# Reading a nanobody interface with a DUF4157 protein

An arginine on a loop offers both a positive charge and a long flank to pack against, at a site otherwise built largely from helices. It belongs to the target, a DUF4157 domain-containing protein from Bacteroidota. The binder is a 123-residue nanobody, numbered sequentially along its chain. All structures and binding effects here are computed estimates that experiments would have to confirm.

Target sequence: MRFKGFLLNIPSLWVDGMALFPFILSRRKTPSRYFLNHERIHLKQQLELGLVIFYVWYFVEYLIRLAQYRKHYLAYLHISFEKEAYTHERDLGYLRKRRFCAWWKYL

Starting binder: DVQLVESGGGLVQPGGSLRLSCVASGFTFEAYLMGWVRQAPGKGLEWVSDIGIFGNTHYADSVKGRFAISRDNAKNTLYLQMNRLKPEDTAVYYCARHSLGYYDDPDEDIEIAGQGTQVTVSS

The two are predicted to dock like this:
Amino acid sequence: MRFKGFLLNIPSLWVDGMALFPFILSRRKTPSRYFLNHERIHLKQQLELGLVIFYVWYFVEYLIRLAQYRKHYLAYLHISFEKEAYTHERDLGYLRKRRFCAWWKYL
Amino acid sequence: DVQLVESGGGLVQPGGSLRLSCVASGFTFEAYLMGWVRQAPGKGLEWVSDIGIFGNTHYADSVKGRFAISRDNAKNTLYLQMNRLKPEDTAVYYCARHSLGYYDDPDEDIEIAGQGTQVTVSS
Repeated sequence: MRFKGFLLNIPSLWVDGMALFPFILSRRKTPSRYFLNHERIHLKQQLELGLVIFYVWYFVEYLIRLAQYRKHYLAYLHISFEKEAYTHERDLGYLRKRRFCAWWKYL
Repeated sequence: DVQLVESGGGLVQPGGSLRLSCVASGFTFEAYLMGWVRQAPGKGLEWVSDIGIFGNTHYADSVKGRFAISRDNAKNTLYLQMNRLKPEDTAVYYCARHSLGYYDDPDEDIEIAGQGTQVTVSS
């Protein structure tokens, strides 16, 4: 049985949602199944790298994409972790077939 | 302000093809999930198709295999290639913008801003 994370509702969260293994933080009390699938992809990424390494890599990659795209939102979208998550969030069976460190393909 | 301008509709015989276009302005087109919905006379809105930020596509069962959605982010334009059209496809087709990726129901956070384009399939 795959770990699905512990959902925490935080209405004051500055983003719509984020993953902090083992938790999924959501601004909305009843987030959609696609939101949950998206954040569970991040939980798996965090499990593969460890939480600290994940966020250090995330921030370093963000800076690289920011230099490349010059716009915050485009930089965010092209972070490899986010690109994997947004590409597959509507495929609810994705995590059952996901290969180890699949985010690597989105660099 | 968000603007969506649909075009490419018309009258076509069963089995024919049409290509719909939607030119978007007033927002960063490439950052949004985009889609098509349609409304047949006297009926509610029906989701047809959508395409994600990175090009992943989804279709309603009624159009799967006959319709192809695509986007050109450089031209801020969404397309719907409609093949093997049937009388049941007769509707006004609307271009729709979604927020990023968090939907259980594609209709829940869709935004329609244009007047749509009429597609009529009749012998």

Each round makes one or more swaps in the parent sequence, meaning the best binder so far.

## Round 1

Binder Ala31 rests against Tyr73 on a target helix. Would alanine 31 to tyrosine weaken binding?

Prediction: No, the variant binds about as well, and the parent sequence stays. The ring reaches target Leu74 as well as Tyr73, and binder Pro106 meets target Tyr34, but the added contact brings no clear benefit.

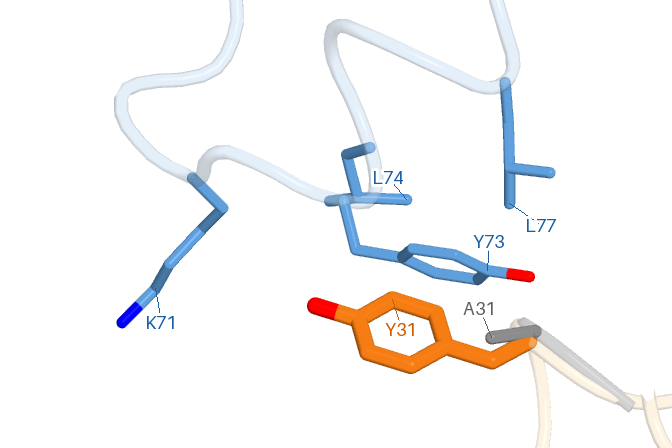
Alanine 31 to tyrosine, with the old side chain gray, the new one orange, and target Lys71, Tyr73, Leu74 and Leu77 blue. These views use one predicted model apiece and draw its polar contacts as dashes; the description keeps to bonds found in a majority of the models.

## Round 2

Binder Leu33 grazes target Arg90, while binder Asp109 has no lasting target contact. Do leucine 33 to methionine and aspartate 109 to serine improve affinity?

Prediction: Yes, computed affinity improves, and both swaps are kept. Met33 still only brushes the arginine and Ser109 finds no partner, so the contacts do not explain the gain.

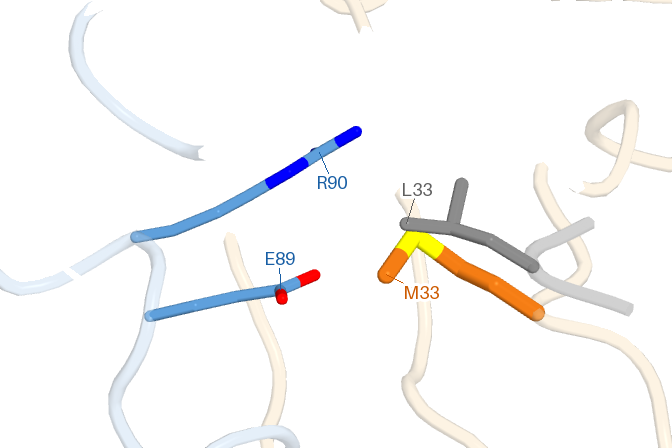
Leucine 33 to methionine, with target Glu89 and Arg90.

## Round 3

Binder Gly101 has no regular partner on the target. With glycine 101 to glutamate, does the binder become less sticky?

Prediction: No, it is modelled as stickier, and Glu101 joins the parent sequence. The new side chain makes no consistent target contact in this variant, leaving the cause open.

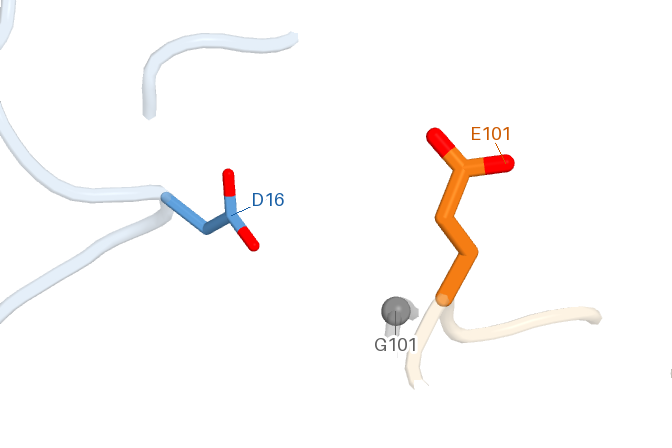
Glycine 101 to glutamate, with target Asp16.

## Round 4

Binder Phe54 nestles among the target's helical residues Leu77, His78, Lys83 and Tyr86. Binder Asp104 lies against target Ser32 and Arg33, hydrogen bonding with the latter. Will phenylalanine 54 to aspartate and aspartate 104 to glutamate let the binder engage more strongly?

Prediction: No, far less strongly. No reliable bound arrangement emerges. Placing a charge where a ring was packed is a plausible cause, though this round cannot separate the swaps.

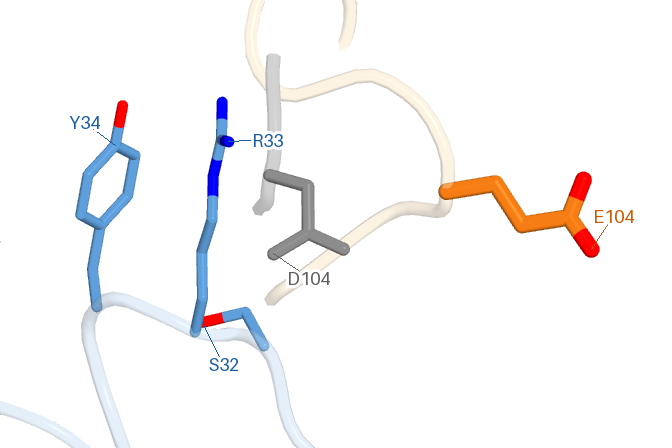
Aspartate 104 to glutamate, with the variant laid onto the earlier design's pose beside target Ser32, Arg33 and Tyr34.

## Round 5

Binder Asp50 forms a salt bridge with target Arg90, and binder Ile53 leans on target Leu77. Could aspartate 50 to histidine and isoleucine 53 to leucine boost binding?

Prediction: No, they likely reduce it. Leu53 touches target Leu77 and Tyr86, but His50 only skims Arg90. Losing the charge pair may outweigh the extra packing.

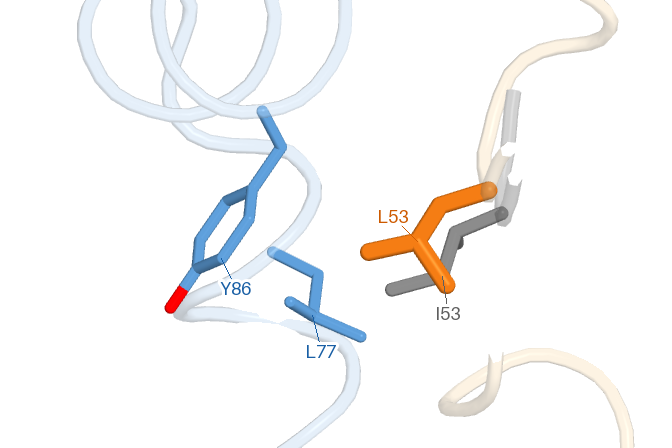
Isoleucine 53 to leucine, with target Leu77 and Tyr86.

## Round 6

Binder Ile53 contacts target Leu77, and binder Tyr103 lightly brushes target Ser32 and Tyr34. Is isoleucine 53 to tyrosine with tyrosine 103 to leucine better, worse or a tie?

Prediction: Worse. Tyr53 adds contact with target Tyr86, and the Leu103 backbone hydrogen bonds to target Ser32. However, binder Phe54 loses target Tyr86, binder Tyr102 stops packing against target Tyr34 and Glu89, and binder Glu101 nears the similarly charged target Asp16. The larger ring may crowd its neighbour, although either swap could be responsible.

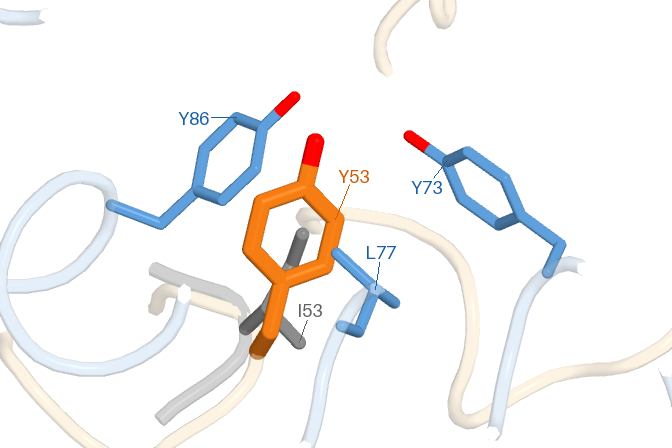
Isoleucine 53 to tyrosine, with target Tyr73, Leu77 and Tyr86.

## Round 7

Binder Asn56 touches target Thr87 and hydrogen bonds to its backbone. Binder Tyr102 sits against target Tyr34, Phe35 and Glu89, hydrogen bonding to His38, Glu89 and, through its own backbone, Arg28. Would asparagine 56 to alanine and tyrosine 102 to isoleucine weaken binding?

Prediction: Yes, the variant is expected to bind less well. Ala56 hardly reaches target Thr87, Ile102 meets target Phe35, His38 and Glu89 without hydrogen bonds, and binder Asp104 leaves target Ser32. Neither new side chain has a polar group, which probably contributes.

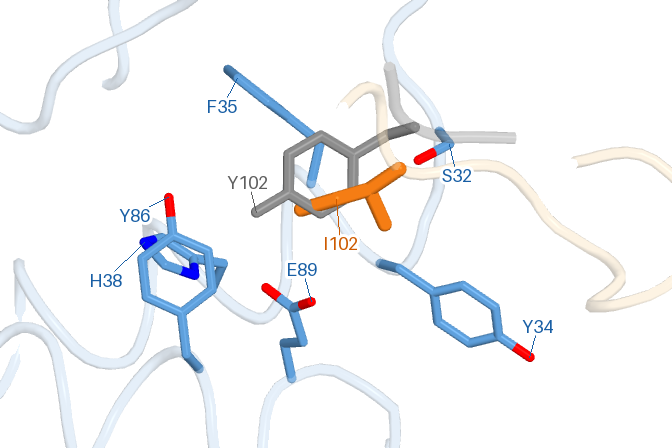
Tyrosine 102 to isoleucine, with target Tyr34, Phe35, His38 and Glu89.

## Round 8

Binder Glu30 rests on target Leu74, and binder Leu100 just reaches target Tyr73. Do glutamate 30 to lysine and leucine 100 to phenylalanine improve affinity?

Prediction: No, computed affinity drops. Lys30 keeps the Leu74 contact, and Phe100 spreads over target Tyr73, Tyr76, Leu77 and Tyr86. Yet binder Met33 and Tyr102 lose packing with target Arg90 and Tyr34 respectively, and the binder Asp104 backbone loses its bond to target Arg33. Fitting the ring may disturb the wider interface, though the charge reversal could also matter.

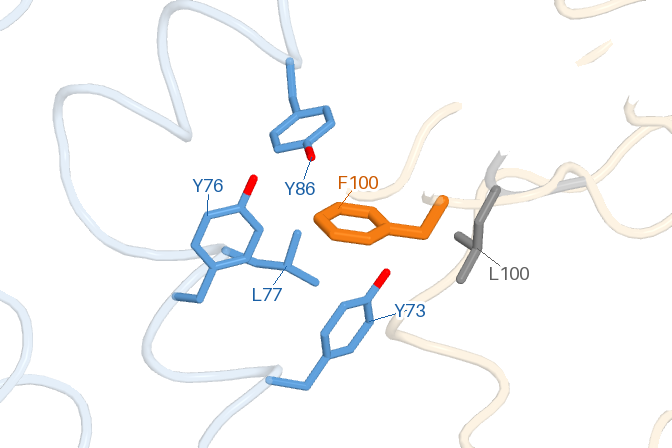
Leucine 100 to phenylalanine, with target Tyr73, Tyr76, Leu77 and Tyr86.

## Round 9

Binder Ile53 and Phe54 share target Leu77, and the phenylalanine also covers target His78, Lys83 and Tyr86. With isoleucine 53 to glutamate and phenylalanine 54 to asparagine, does the binder become less sticky?

Prediction: Yes, far less sticky. The variant cannot be placed on the target with confidence. Polar side chains presumably make poor substitutes for nonpolar ones on this patch.

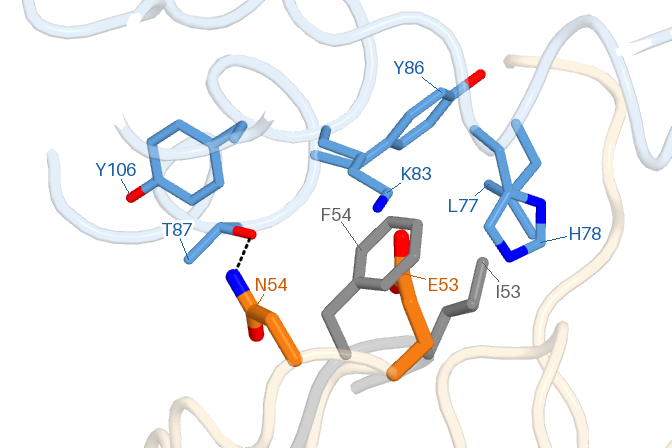
Isoleucine 53 to glutamate and phenylalanine 54 to asparagine, with target Leu77, His78, Lys83 and Tyr86.

## Round 10

Binder Phe54 fills the space between target Leu77, His78, Lys83 and Tyr86. Will phenylalanine 54 to glutamate, on its own, let the binder engage more strongly?

Prediction: No, far less strongly. This single swap leaves no dependable pose. Glutamate probably cannot reproduce the ring's broad packing, and its charge is costly to pull out of water.

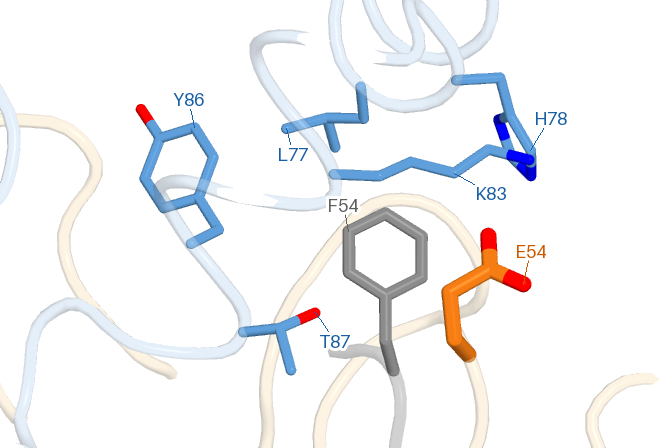
Phenylalanine 54 to glutamate, with target Leu77, His78, Lys83 and Tyr86.

## Round 11

Binder Asn56 hydrogen bonds to target Thr87, and binder Tyr102 to target Arg28, His38 and Glu89. Could asparagine 56 to serine and tyrosine 102 to leucine boost binding?

Prediction: No, they likely reduce it. Ser56 scarcely meets Thr87, while Leu102 touches target Tyr34 and Glu89 and bonds through its backbone to Ser32. Binder Asp104 and Pro106 also give up contacts, and binder Glu101 approaches target Asp16. Serine seems too short to replace asparagine, and leucine lacks tyrosine's hydroxyl.

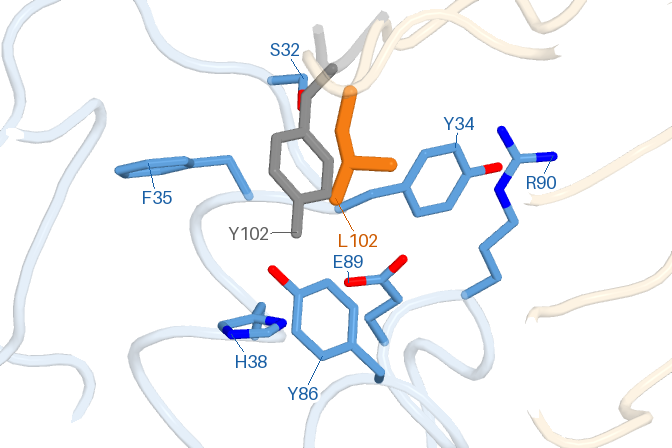
Tyrosine 102 to leucine, with target Ser32, Tyr34, His38 and Glu89.

## Round 12

Binder Ala31 touches target Tyr73, and binder Ile53 touches target Leu77. Is alanine 31 to tyrosine with isoleucine 53 to valine better, worse or a tie?

Prediction: Far better, and both swaps enter the parent sequence. Tyr31 covers target Tyr73 and Leu74, while Val53 only grazes Leu77. Tyr31 alone ties in round 1, so the smaller valine may let the ring settle more favorably. That remains an inference, since valine is not tried alone and the parent sequence has changed in between.

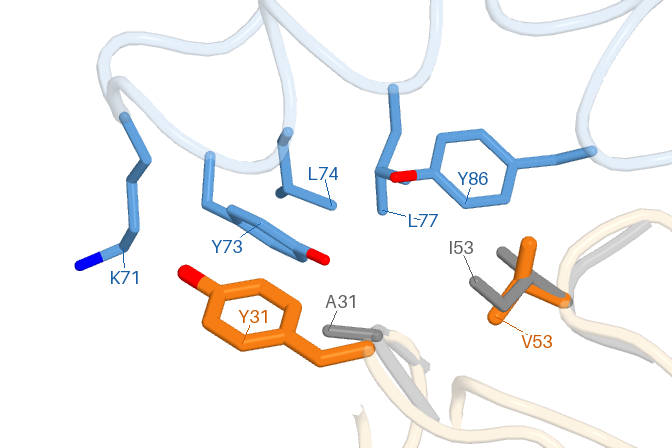
Alanine 31 to tyrosine and isoleucine 53 to valine, with target Tyr73, Leu74, Leu77 and Tyr86.

## Round 13

Binder Tyr31 lies over target Tyr73 and Leu74, while binder Tyr102 combines ring packing with hydrogen bonds to target Arg28, His38 and Glu89. Would tyrosine 31 to alanine and tyrosine 102 to histidine weaken binding?

Prediction: Yes, the variant is expected to bind far less well. Ala31 keeps only Tyr73. His102 packs against target Tyr34, Phe35, His38 and Tyr86 but hydrogen bonds only to Glu89, and the binder Asp104 backbone releases target Arg33. New contacts from binder Thr28 and Leu100 apparently cannot compensate, and either swap may contribute.

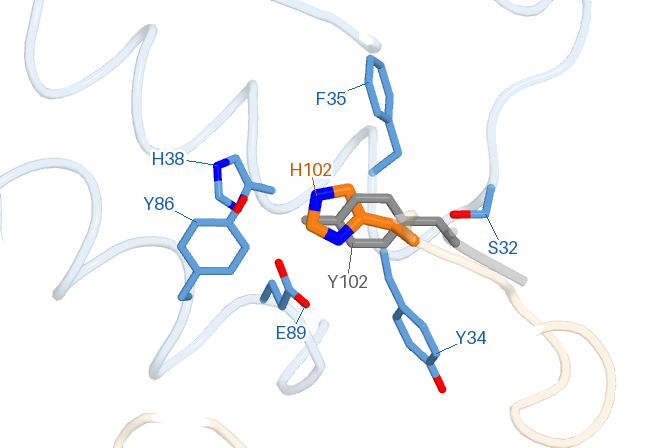
Tyrosine 102 to histidine, with target Tyr34, Phe35, His38, Tyr86 and Glu89.

## Round 14

Binder Phe54 still sits among target Leu77, His78, Lys83 and Tyr86. Does phenylalanine 54 to serine improve affinity?

Prediction: No, computed affinity drops sharply, and no convincing complex forms. Serine is uncharged, which suggests that losing the large nonpolar ring is damaging even when no charge is introduced.

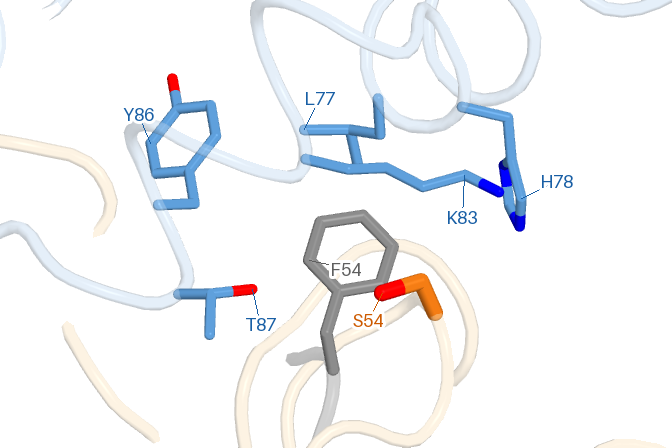
Phenylalanine 54 to serine, with target Leu77, His78, Lys83 and Tyr86.

## Round 15

Binder Tyr103 makes only glancing contact with target Ser32 and Tyr34. With tyrosine 103 to arginine, does the binder become less sticky?

Prediction: Yes, it is modelled as less sticky. Arg103 lies against target Arg28 and bonds to it through the binder backbone, bringing positive charges together. Binder Asp105 gains a salt bridge to target Arg33, but binder Tyr102 loses target Arg28 and Tyr34, and binder Asp104 loses target Ser32. Repulsion and a shifted loop are plausible causes.

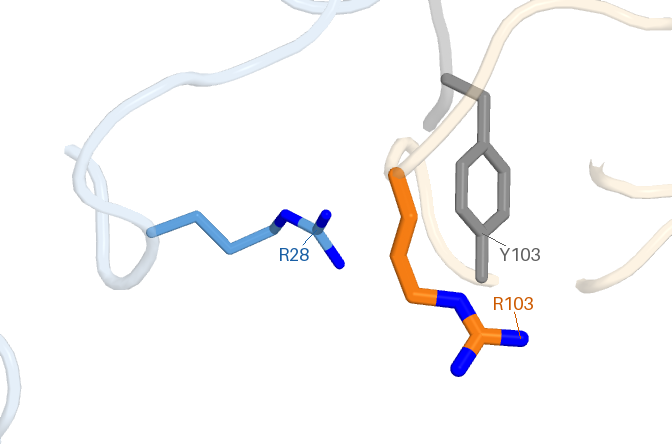
Tyrosine 103 to arginine, with the old binder laid onto the new pose beside target Arg28.

## Round 16

Binder Tyr31 spans target Tyr73 and Leu74, and binder Asp50 pairs with target Arg90. Will tyrosine 31 to arginine and aspartate 50 to serine let the binder engage more strongly?

Prediction: No, far less strongly. Arg31 retains Tyr73 but not Leu74, and Ser50 has no lasting target contact. The lost packing and the lost salt bridge may both count.

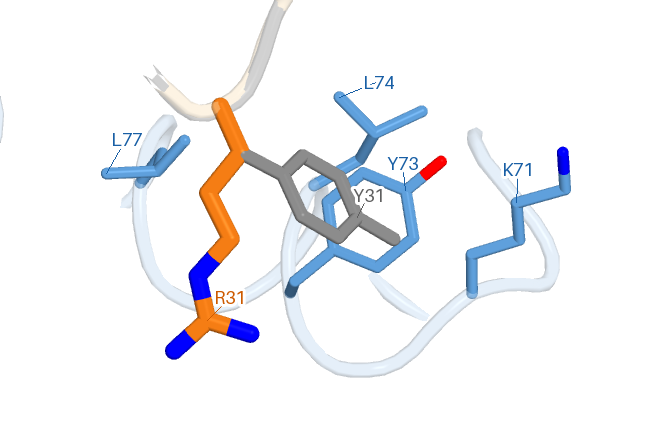
Tyrosine 31 to arginine, with target Lys71, Tyr73, Leu74 and Leu77.

## What this target wants

The best design is the round 12 variant, predicted to bind far better than the start, with moderate confidence in its interface. It carries Tyr31, Met33, Val53, Glu101 and Ser109.

Final binder: DVQLVESGGGLVQPGGSLRLSCVASGFTFEYYMMGWVRQAPGKGLEWVSDIGVFGNTHYADSVKGRFAISRDNAKNTLYLQMNRLKPEDTAVYYCARHSLEYYDDPDESIEIAGQGTQVTVSS

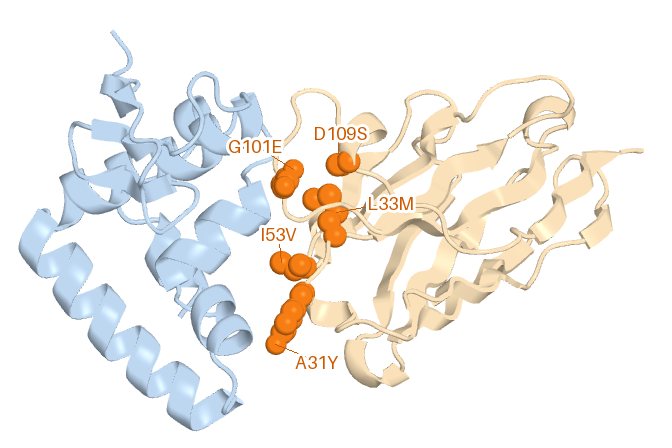
The final complex, with the target pale blue, the binder pale orange and side chains that differ from the start as orange spheres.

The predictions most clearly favor a large nonpolar ring at binder position 54, where phenylalanine meets target Leu77, His78, Lys83 and Tyr86. They also favor binder Tyr102 for packing and hydrogen bonding around target His38 and Glu89, binder Asp50 opposite target Arg90, and binder Asn56 at the backbone of target Thr87, although that evidence comes from paired swaps.

Along the target helix bearing Tyr73, Leu74 and Leu77, the preferred binder combination is aromatic Tyr31 with compact Val53. Glutamate is favored over glycine at binder position 101, and in the final model it forms a salt bridge with target Arg28.

The predictions argue against small polar or acidic residues at binder position 54, arginine at 103, and added bulk that wins local contact while loosening the packing and hydrogen bonds elsewhere.